# Reshaping a minibinder against a bacterial aspartyl protease

A tryptophan sits on a strand of our target, a bacterial aspartyl protease, offering a broad aromatic face among hydrophobic and charged neighbors. We follow a 91-residue minibinder as its side chains change across this surface. The structures and binding outcomes you will meet all come from computation, and none has been measured.

Here is the target: MGYNIFKMKENLQLKTRVKIANPTDISKYEEVDVIIDTGATFSVIKRERLKRLGISPIRKKKLKLANGDIIERDWGGACFIIEGKGEGVSDVIFAEENDTELLGLLSLEGMALSVDTKTGELKPIELFLL

And here is the starting binder: SMKEKIKKMRKKVKKILKELAKKYEFKLEEPPGGPLILHLTEKSKKRITIMVYVVPNYFAIFVYDEDDNLLKQGKAKSLKELRKALEKILQ

Folding the sequences together gives this model.
């Protein structure tokens, strides 16, 4: 535990248990406890996990870091399932060795879920196609 | 099998996307094991890329701008809904 004026940040780190599957074979999945980070656009999942699930990169995606640097990461699609709450396909960034696995905003939207900022619970939302 | 069901449905979706690619001057891309993609060309009026994933009970649709920012995402539960949604996006 660090000496930090935001001690509550450690207690506010939201996690959920999610099933991650290849969209073409959702009967094969891995369950992961992941950090929910609504400040992250994309989910970040370990490359070896995605490889075991048969999920291959589609393209490289350019990502802009807070310091202004532009990096590239492999990118693809995975199915995310939270039992009793929702499921959906969303983009996933293939984690490099030092990246932290996390569930980002677009994956929550893909499952038609949002975070209730008061309780930290996942709640349903509506999705509309244009 | 589930894989055969997805393969069969993917073939039907691919036919729709080939028609739309020709109509709206997009290029159809089909990365192995990935989504079906309508990618913009120099001639496309809409400067977007559309990705469609075929899943057992629905189609997941993603629309990106030229910088790969996600503009829209959603689901369609039938081929009819899928075609209607794609036409609305592309027109």
């Amino acid at each position: 535990m660090g000496y930090n004026i935001f001690k509550m940040k450690e207690n506010l780190q939201l996690k959920t248990r999610v099933k991650i599957a290849n969209p073409t074979d959702i009967s094969k999945y891995e369950e992961v406890d992941v950090i929910i980070d609504t400040g992250a656009t994309f989910s970040v999942i370990k490359r070896e996990r995605l490889k075991r699930l048969g999920i291959s990169p589609i393209r490289k995606k350019k990502l802009k870091l807070a310091n202004g640097d532009i990096i590239e990461r492999d990118w693809g699609g995975a199915c995310f399932i939270i039992e009793g709450k929702g499921e959906g396909v969303s983009d996933v960034i293939f984690a490099e060795e030092n990246d932290t696995e996390l569930l980002g905003l677009l994956s929550l939207e893909g499952m038609a879920l949002s975070v209730d900022t008061k309780t930290g619970e996942l709640k349903p939302i509506e999705l509309f196609l244009l | 099998s589930m894989k055969e069901k997805i393969k069969k449905m993917r073939k039907k979706v691919k036919k729709i996307l080939k028609e739309l690619a020709k109509k709206y001057e997009f290029k159809l891309e089909e990365p192995p094991g990935g989504p079906l993609i309508l990618h913009l060309t120099e001639k496309s009026k809409k400067r977007i890329t559309i990705m469609v994933y075929v899943v057992p009970n629905y189609f997941a649709i993603f629309v990106y701008d030229e910088d790969d920012n996600l503009l829209k995402q959603g689901k369609a539960k039938s081929l009819k809904e899928l075609r209607k949604a794609l036409e609305k996006i592309l027109q």

That tryptophan is the target's W75, and the binder's M51 and Y64 rest against it. Nearby, the binder's Y53, A60 and F62 gather around the target's V89. We compare each mutant with the baseline, the best design so far.

## 1. V55H

We begin by modeling V55H, and it appears to impair binding. On the binder's third strand, valine only grazes the target's P23 and V89. Histidine hydrogen-bonds to the target's E87, and the binder's K75 gains a bond to the target's G110 backbone. Added bonds do not explain a loss; perhaps the rigid ring fits awkwardly.

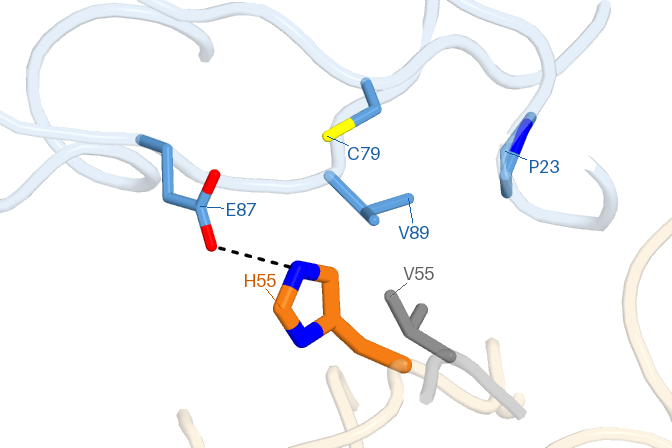
V55H beside the target's P23, E87 and V89, with the old side chain gray, the new one orange and target residues blue. Throughout, dashed lines are the polar contacts of just the one model drawn; the description keeps to bonds found in a majority of the models.

## 2. I6T+Y53V+G74V

Once I6T+Y53V+G74V is made, the predicted interaction is severely undermined. The binder cannot be placed reliably, so we have no new contacts to read. Beforehand, I6 in the first helix brushes the target's T24, and G74 on the fifth strand has no lasting partner. Y53, on the third strand, covers the target's P23, G77 and V89. Losing that broad ring is my suspect, though any of the three mutations could contribute.

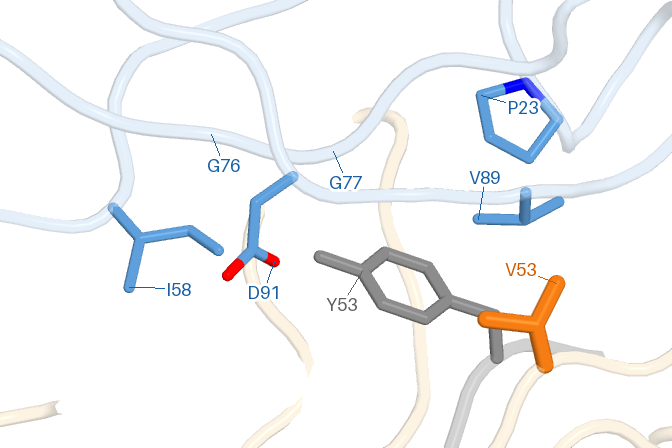
Y53V near the target's P23, G77 and V89.

## 3. F62M

The binder with F62M should bind far more avidly than the baseline, according to the prediction. Both side chains reach from the fourth strand to the target's V89 and S90, so the partners alone cannot tell us why. Plausibly, a flexible hydrophobic chain settles in more comfortably than a rigid ring. We carry F62M forward.

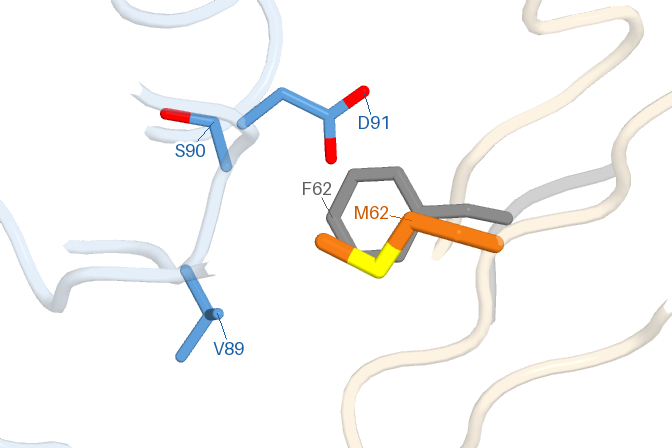
F62M beside the target's V89 and S90.

## 4. M62I+Q73R+K88M

Per the model, M62I+Q73R+K88M probably impairs recognition. Isoleucine keeps the target's S90 but loses V89, as does the binder's A60. On the fifth strand, arginine trades glutamine's bond to the target's L106 backbone for bonds to the V89 and E109 backbones. In the second helix, M88 gives up lysine's faint touch on the target's L130. Poorer coverage of V89 may matter, but contacts shift widely and we cannot separate the causes. The baseline stays.

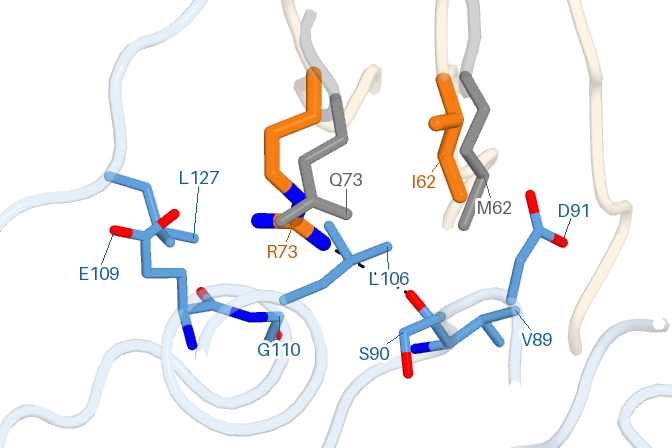
Q73R and M62I among the target's V89, S90, L106 and E109.

## 5. L36I+M51F+M62L

Introducing L36I+M51F+M62L is expected to leave binding about intact. Position 36, on the second strand, stays clear of the target. On the third, phenylalanine lies against the target's I58 and W75 just as methionine does, while L62 only skims the target's V89, S90 and D91. These swaps all preserve hydrophobic character, which may be why the set is tolerated. We keep the baseline.

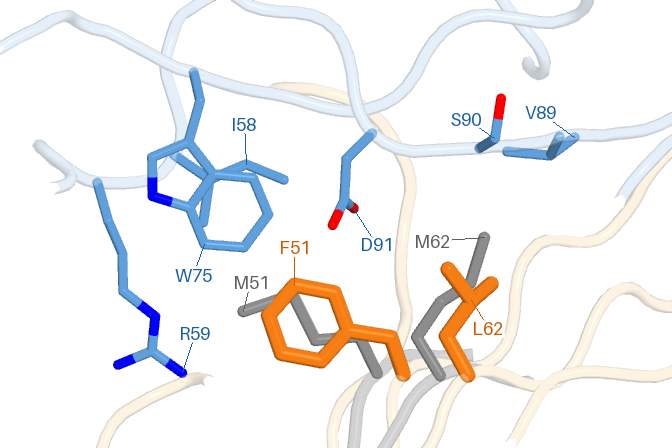
M51F and M62L near the target's I58, W75, V89 and S90.

## 6. L70P

Next we model L70P, which appears to enhance binding. From a binder loop, leucine contacts the target's L106, whereas proline engages both L106 and F42. Proline rings often nestle well against aromatics, and this one may also steady the loop. Although the binder's K3 loses its salt bridge to the target's D25, L70P joins the baseline.

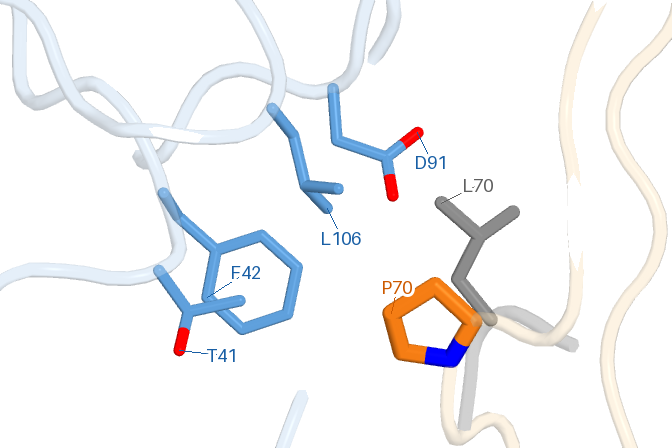
L70P beside the target's F42 and L106.

## 7. K3L+P56E+Y64F

With K3L+P56E+Y64F in place, the computed interaction is weakened. In the first helix, position 3 swaps a glancing contact with the target's D25 for one with T24. In a loop, glutamate scarcely reaches the target's I26, where proline sits snugly. On the fourth strand, phenylalanine lacks the hydroxyl that bonds to the target's D91, and it also leaves W75. Leaving that carboxylate without its partner could be costly, but so could uncovering I26. We drop the set.

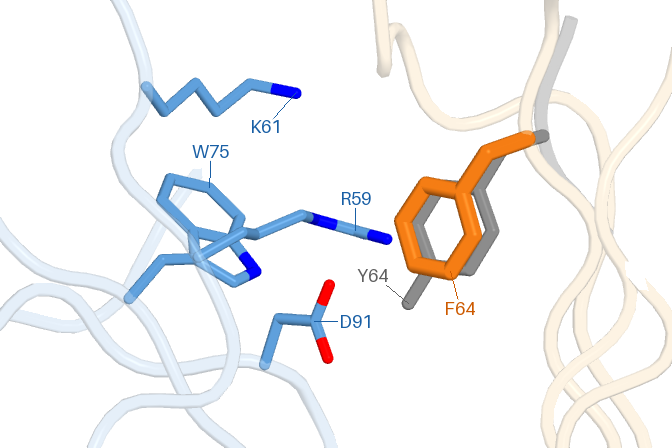
Y64F near the target's W75 and D91.

## 8. V55H

On this newer baseline, the binder with V55H is predicted to bind less avidly. Replacing valine's light contacts, histidine leans on the target's I26 and again bonds to E87. Meanwhile, the binder's Y58 loses its own bond to that glutamate, so histidine may merely displace an existing partner. Valine stays.

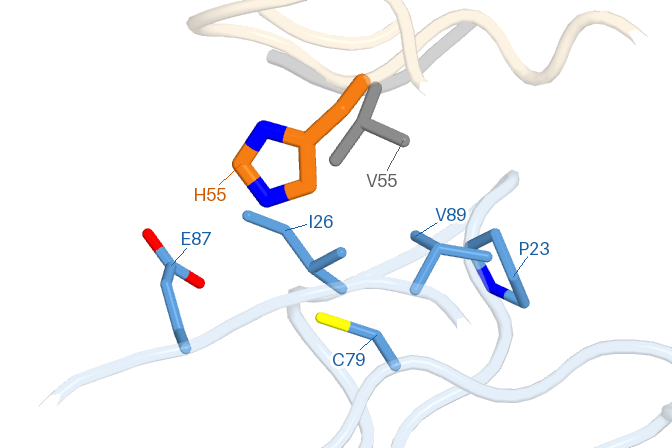
V55H near the target's P23, I26 and E87.

## 9. P35A+M62L+Y64H

The model suggests that P35A+M62L+Y64H probably enhances recognition. In a loop, alanine barely reaches the target's I58, which the binder's M51 also leaves. L62 holds the target's S90 but releases V89, so losing that contact need not be decisive. H64 preserves both the packing on the target's W75 and the hydrogen bond to D91, as a compact polar aromatic can.

Elsewhere, the binder's K3 regains its bridge to the target's D25, and V55 settles onto the target's P23. No single mutation can claim the credit, and all three go forward.

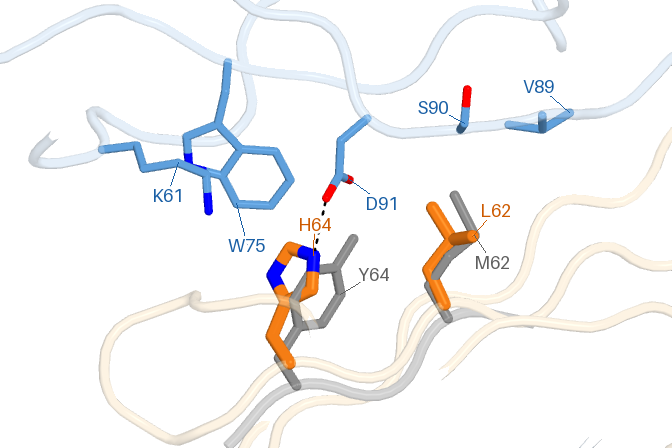
Y64H and M62L beside the target's W75, S90 and D91.

## 10. K75I

Introducing K75I should, by prediction, leave binding much as it is. This fifth-strand lysine bonds to the target's E87 backbone and lies against L127. Isoleucine retains only the L127 contact, suggesting that the bond is dispensable. We stay with lysine.

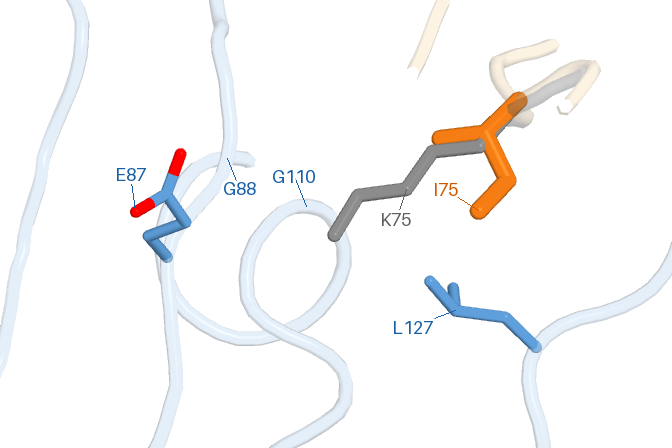
K75I near the target's E87 and L127.

## 11. N69Y

Here we model N69Y, and binding appears essentially unaffected. The loop asparagine brushes the target's K61, and tyrosine brushes K61 and K62. The larger ring seems to find nothing firm to rest on, and we leave it out.

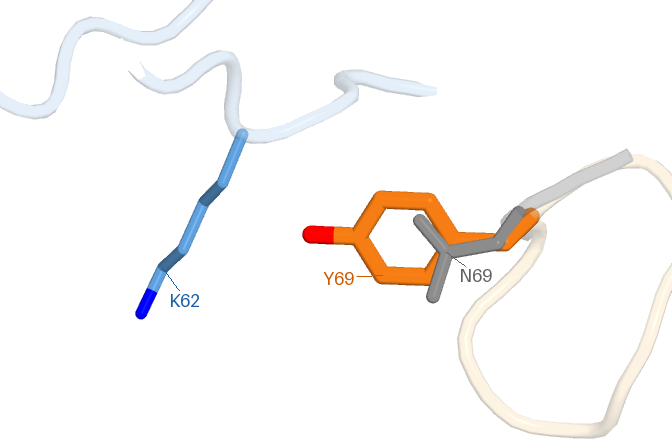
N69Y near the target's K62.

## 12. H39Q

Once H39Q is made, the modeled interaction is roughly preserved. On the second strand, glutamine turns histidine's faint contact with the target's R59 into a hydrogen bond. The binder's D68 also moves against that arginine, but E29 loses its salt bridge to it. This looks like an even exchange, and the baseline holds.

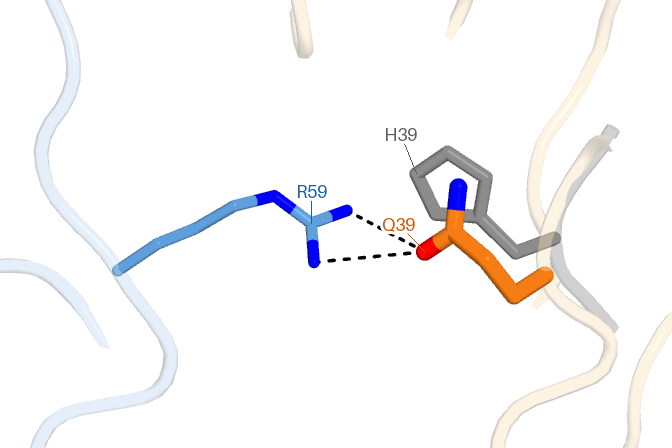
H39Q beside the target's R59.

## 13. A85L

The binder with A85L is expected to bind about as avidly as the baseline. Alanine in the second helix has no stable partner, and leucine just reaches the target's L130. The binder's E29 and M51 lose contact with the target's R59 and W75, respectively, with little apparent net cost. We retain alanine.

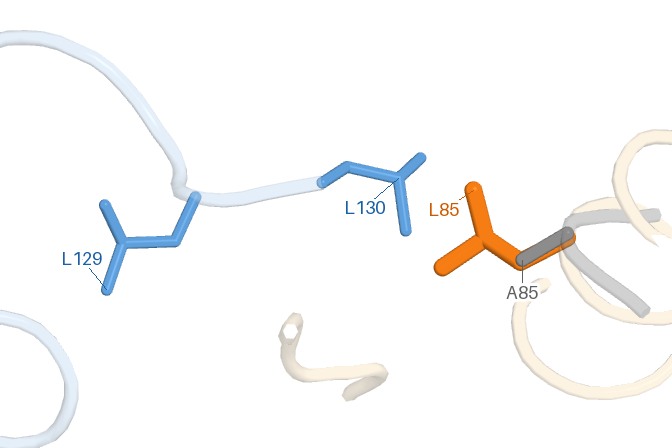
A85L near the target's L129 and L130.

## 14. E29Q

Per the model, E29Q probably leaves recognition intact. Neutralizing this first-strand glutamate reduces its salt bridge with the target's R59 to a passing touch. The bridge may be worth little, as is common when water competes for both charges. The baseline is unchanged.

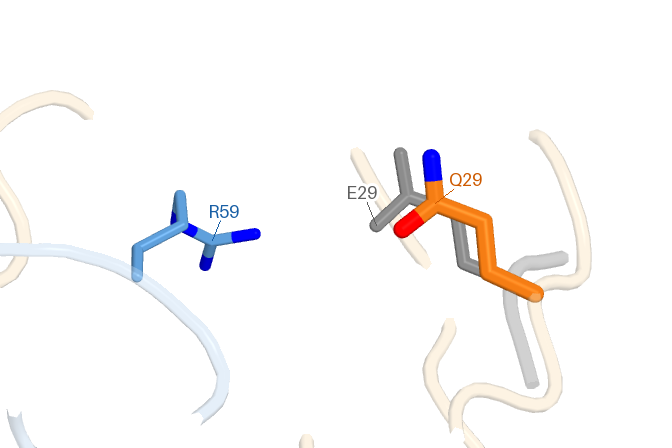
E29Q beside the target's R59.

## 15. V55R

Introducing V55R is predicted to leave binding about level. Arginine keeps valine's contact with the target's P23, bonds to its backbone, extends over C79 and V89, and forms a salt bridge with E87. Farther off, the binder gains packing on the target's I26 and I58 but loses the E29 bridge. A flexible chain may fit where histidine's ring struggles, with the cost of ordering and dehydrating it offsetting the gains. Valine remains.

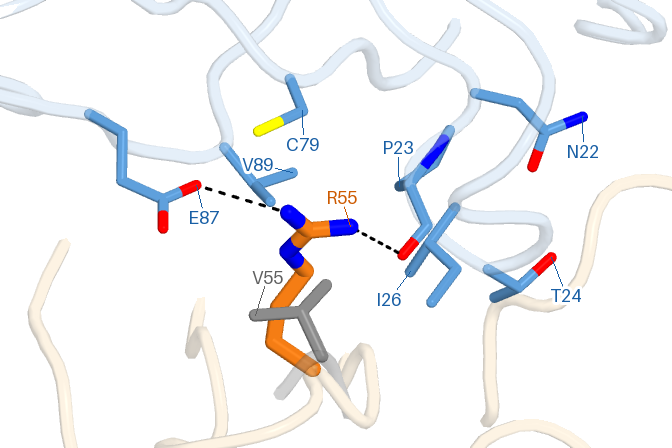
V55R among the target's P23, C79, E87 and V89.

## 16. E29R

Now we model E29R, and it appears to make little difference to binding. The salt bridge gives way to a positive charge close to the target's R59, while the binder's K88 picks up packing and a backbone bond at the target's L130. That may compensate, but alongside E29Q, the simpler inference is that charge matters little here. We keep glutamate.

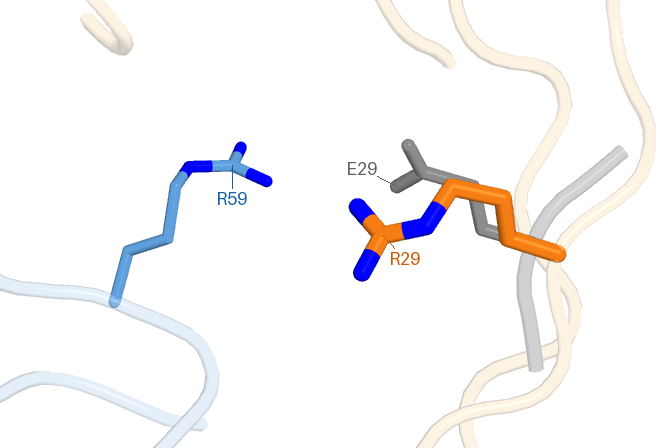
E29R beside the target's R59.

## 17. E29Q+Y53W+P70D

Once E29Q+Y53W+P70D is made, the predicted interaction is undermined. Q29 loses touch with the target's R59, but that mutation is neutral alone, so suspicion falls on the others. Tryptophan still covers the target's P23, G77 and V89, yet lacks tyrosine's bond to the G77 backbone. Aspartate still meets the target's F42 and L106, but brings a negative charge to this hydrophobic patch, close to D91. Either could hurt, and we set this mutant aside.

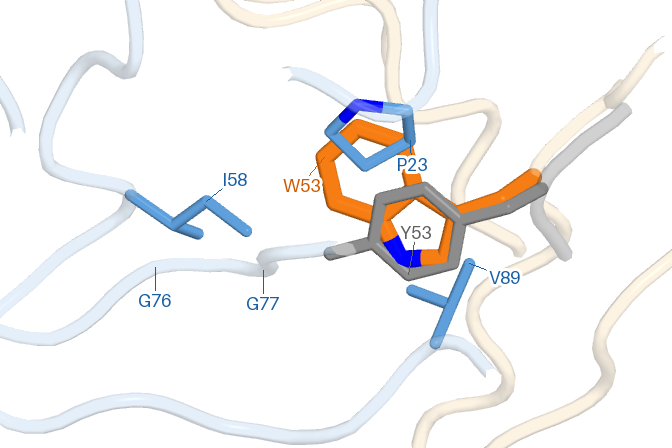
Y53W near the target's P23, G77 and V89.

## What this target wants

The best design carries P35A+F62L+Y64H+L70P and is predicted to bind far better than the start, with a confidently modeled interface.

Its sequence is: SMKEKIKKMRKKVKKILKELAKKYEFKLEEPPGGALILHLTEKSKKRITIMVYVVPNYFAILVHDEDDNPLKQGKAKSLKELRKALEKILQ

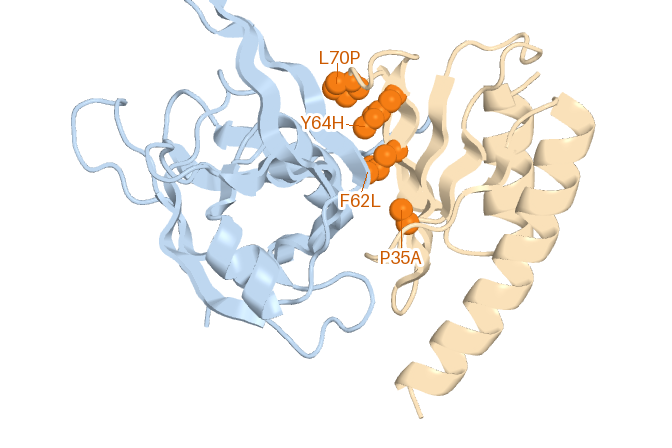
The final complex, with the target pale blue, the binder pale orange and side chains that differ from the start as orange spheres.

So what do the predictions favor? On the binder's strands, they favor methionine or leucine at 62, near the target's V89 and S90, over the original phenylalanine. In the loop, they favor proline at 70, against the target's F42 and L106. Those positions have the clearest evidence, from single mutations.

Combined mutations argue more tentatively for tyrosine at 53, covering the target's P23, G77 and V89, and for a polar aromatic at 64 that rests on W75 while bonding to D91. Hydrophobic residues at 51 and 56 supply further packing on the target's W75 and I26.

Avoid histidine at 55, and be wary of shrinking 53, removing the hydrogen bond at 64 or placing an acid at 70. Finally, expect little predicted gain from adjusting charges around the target's R59 or adding bulk at binder positions 69 and 85.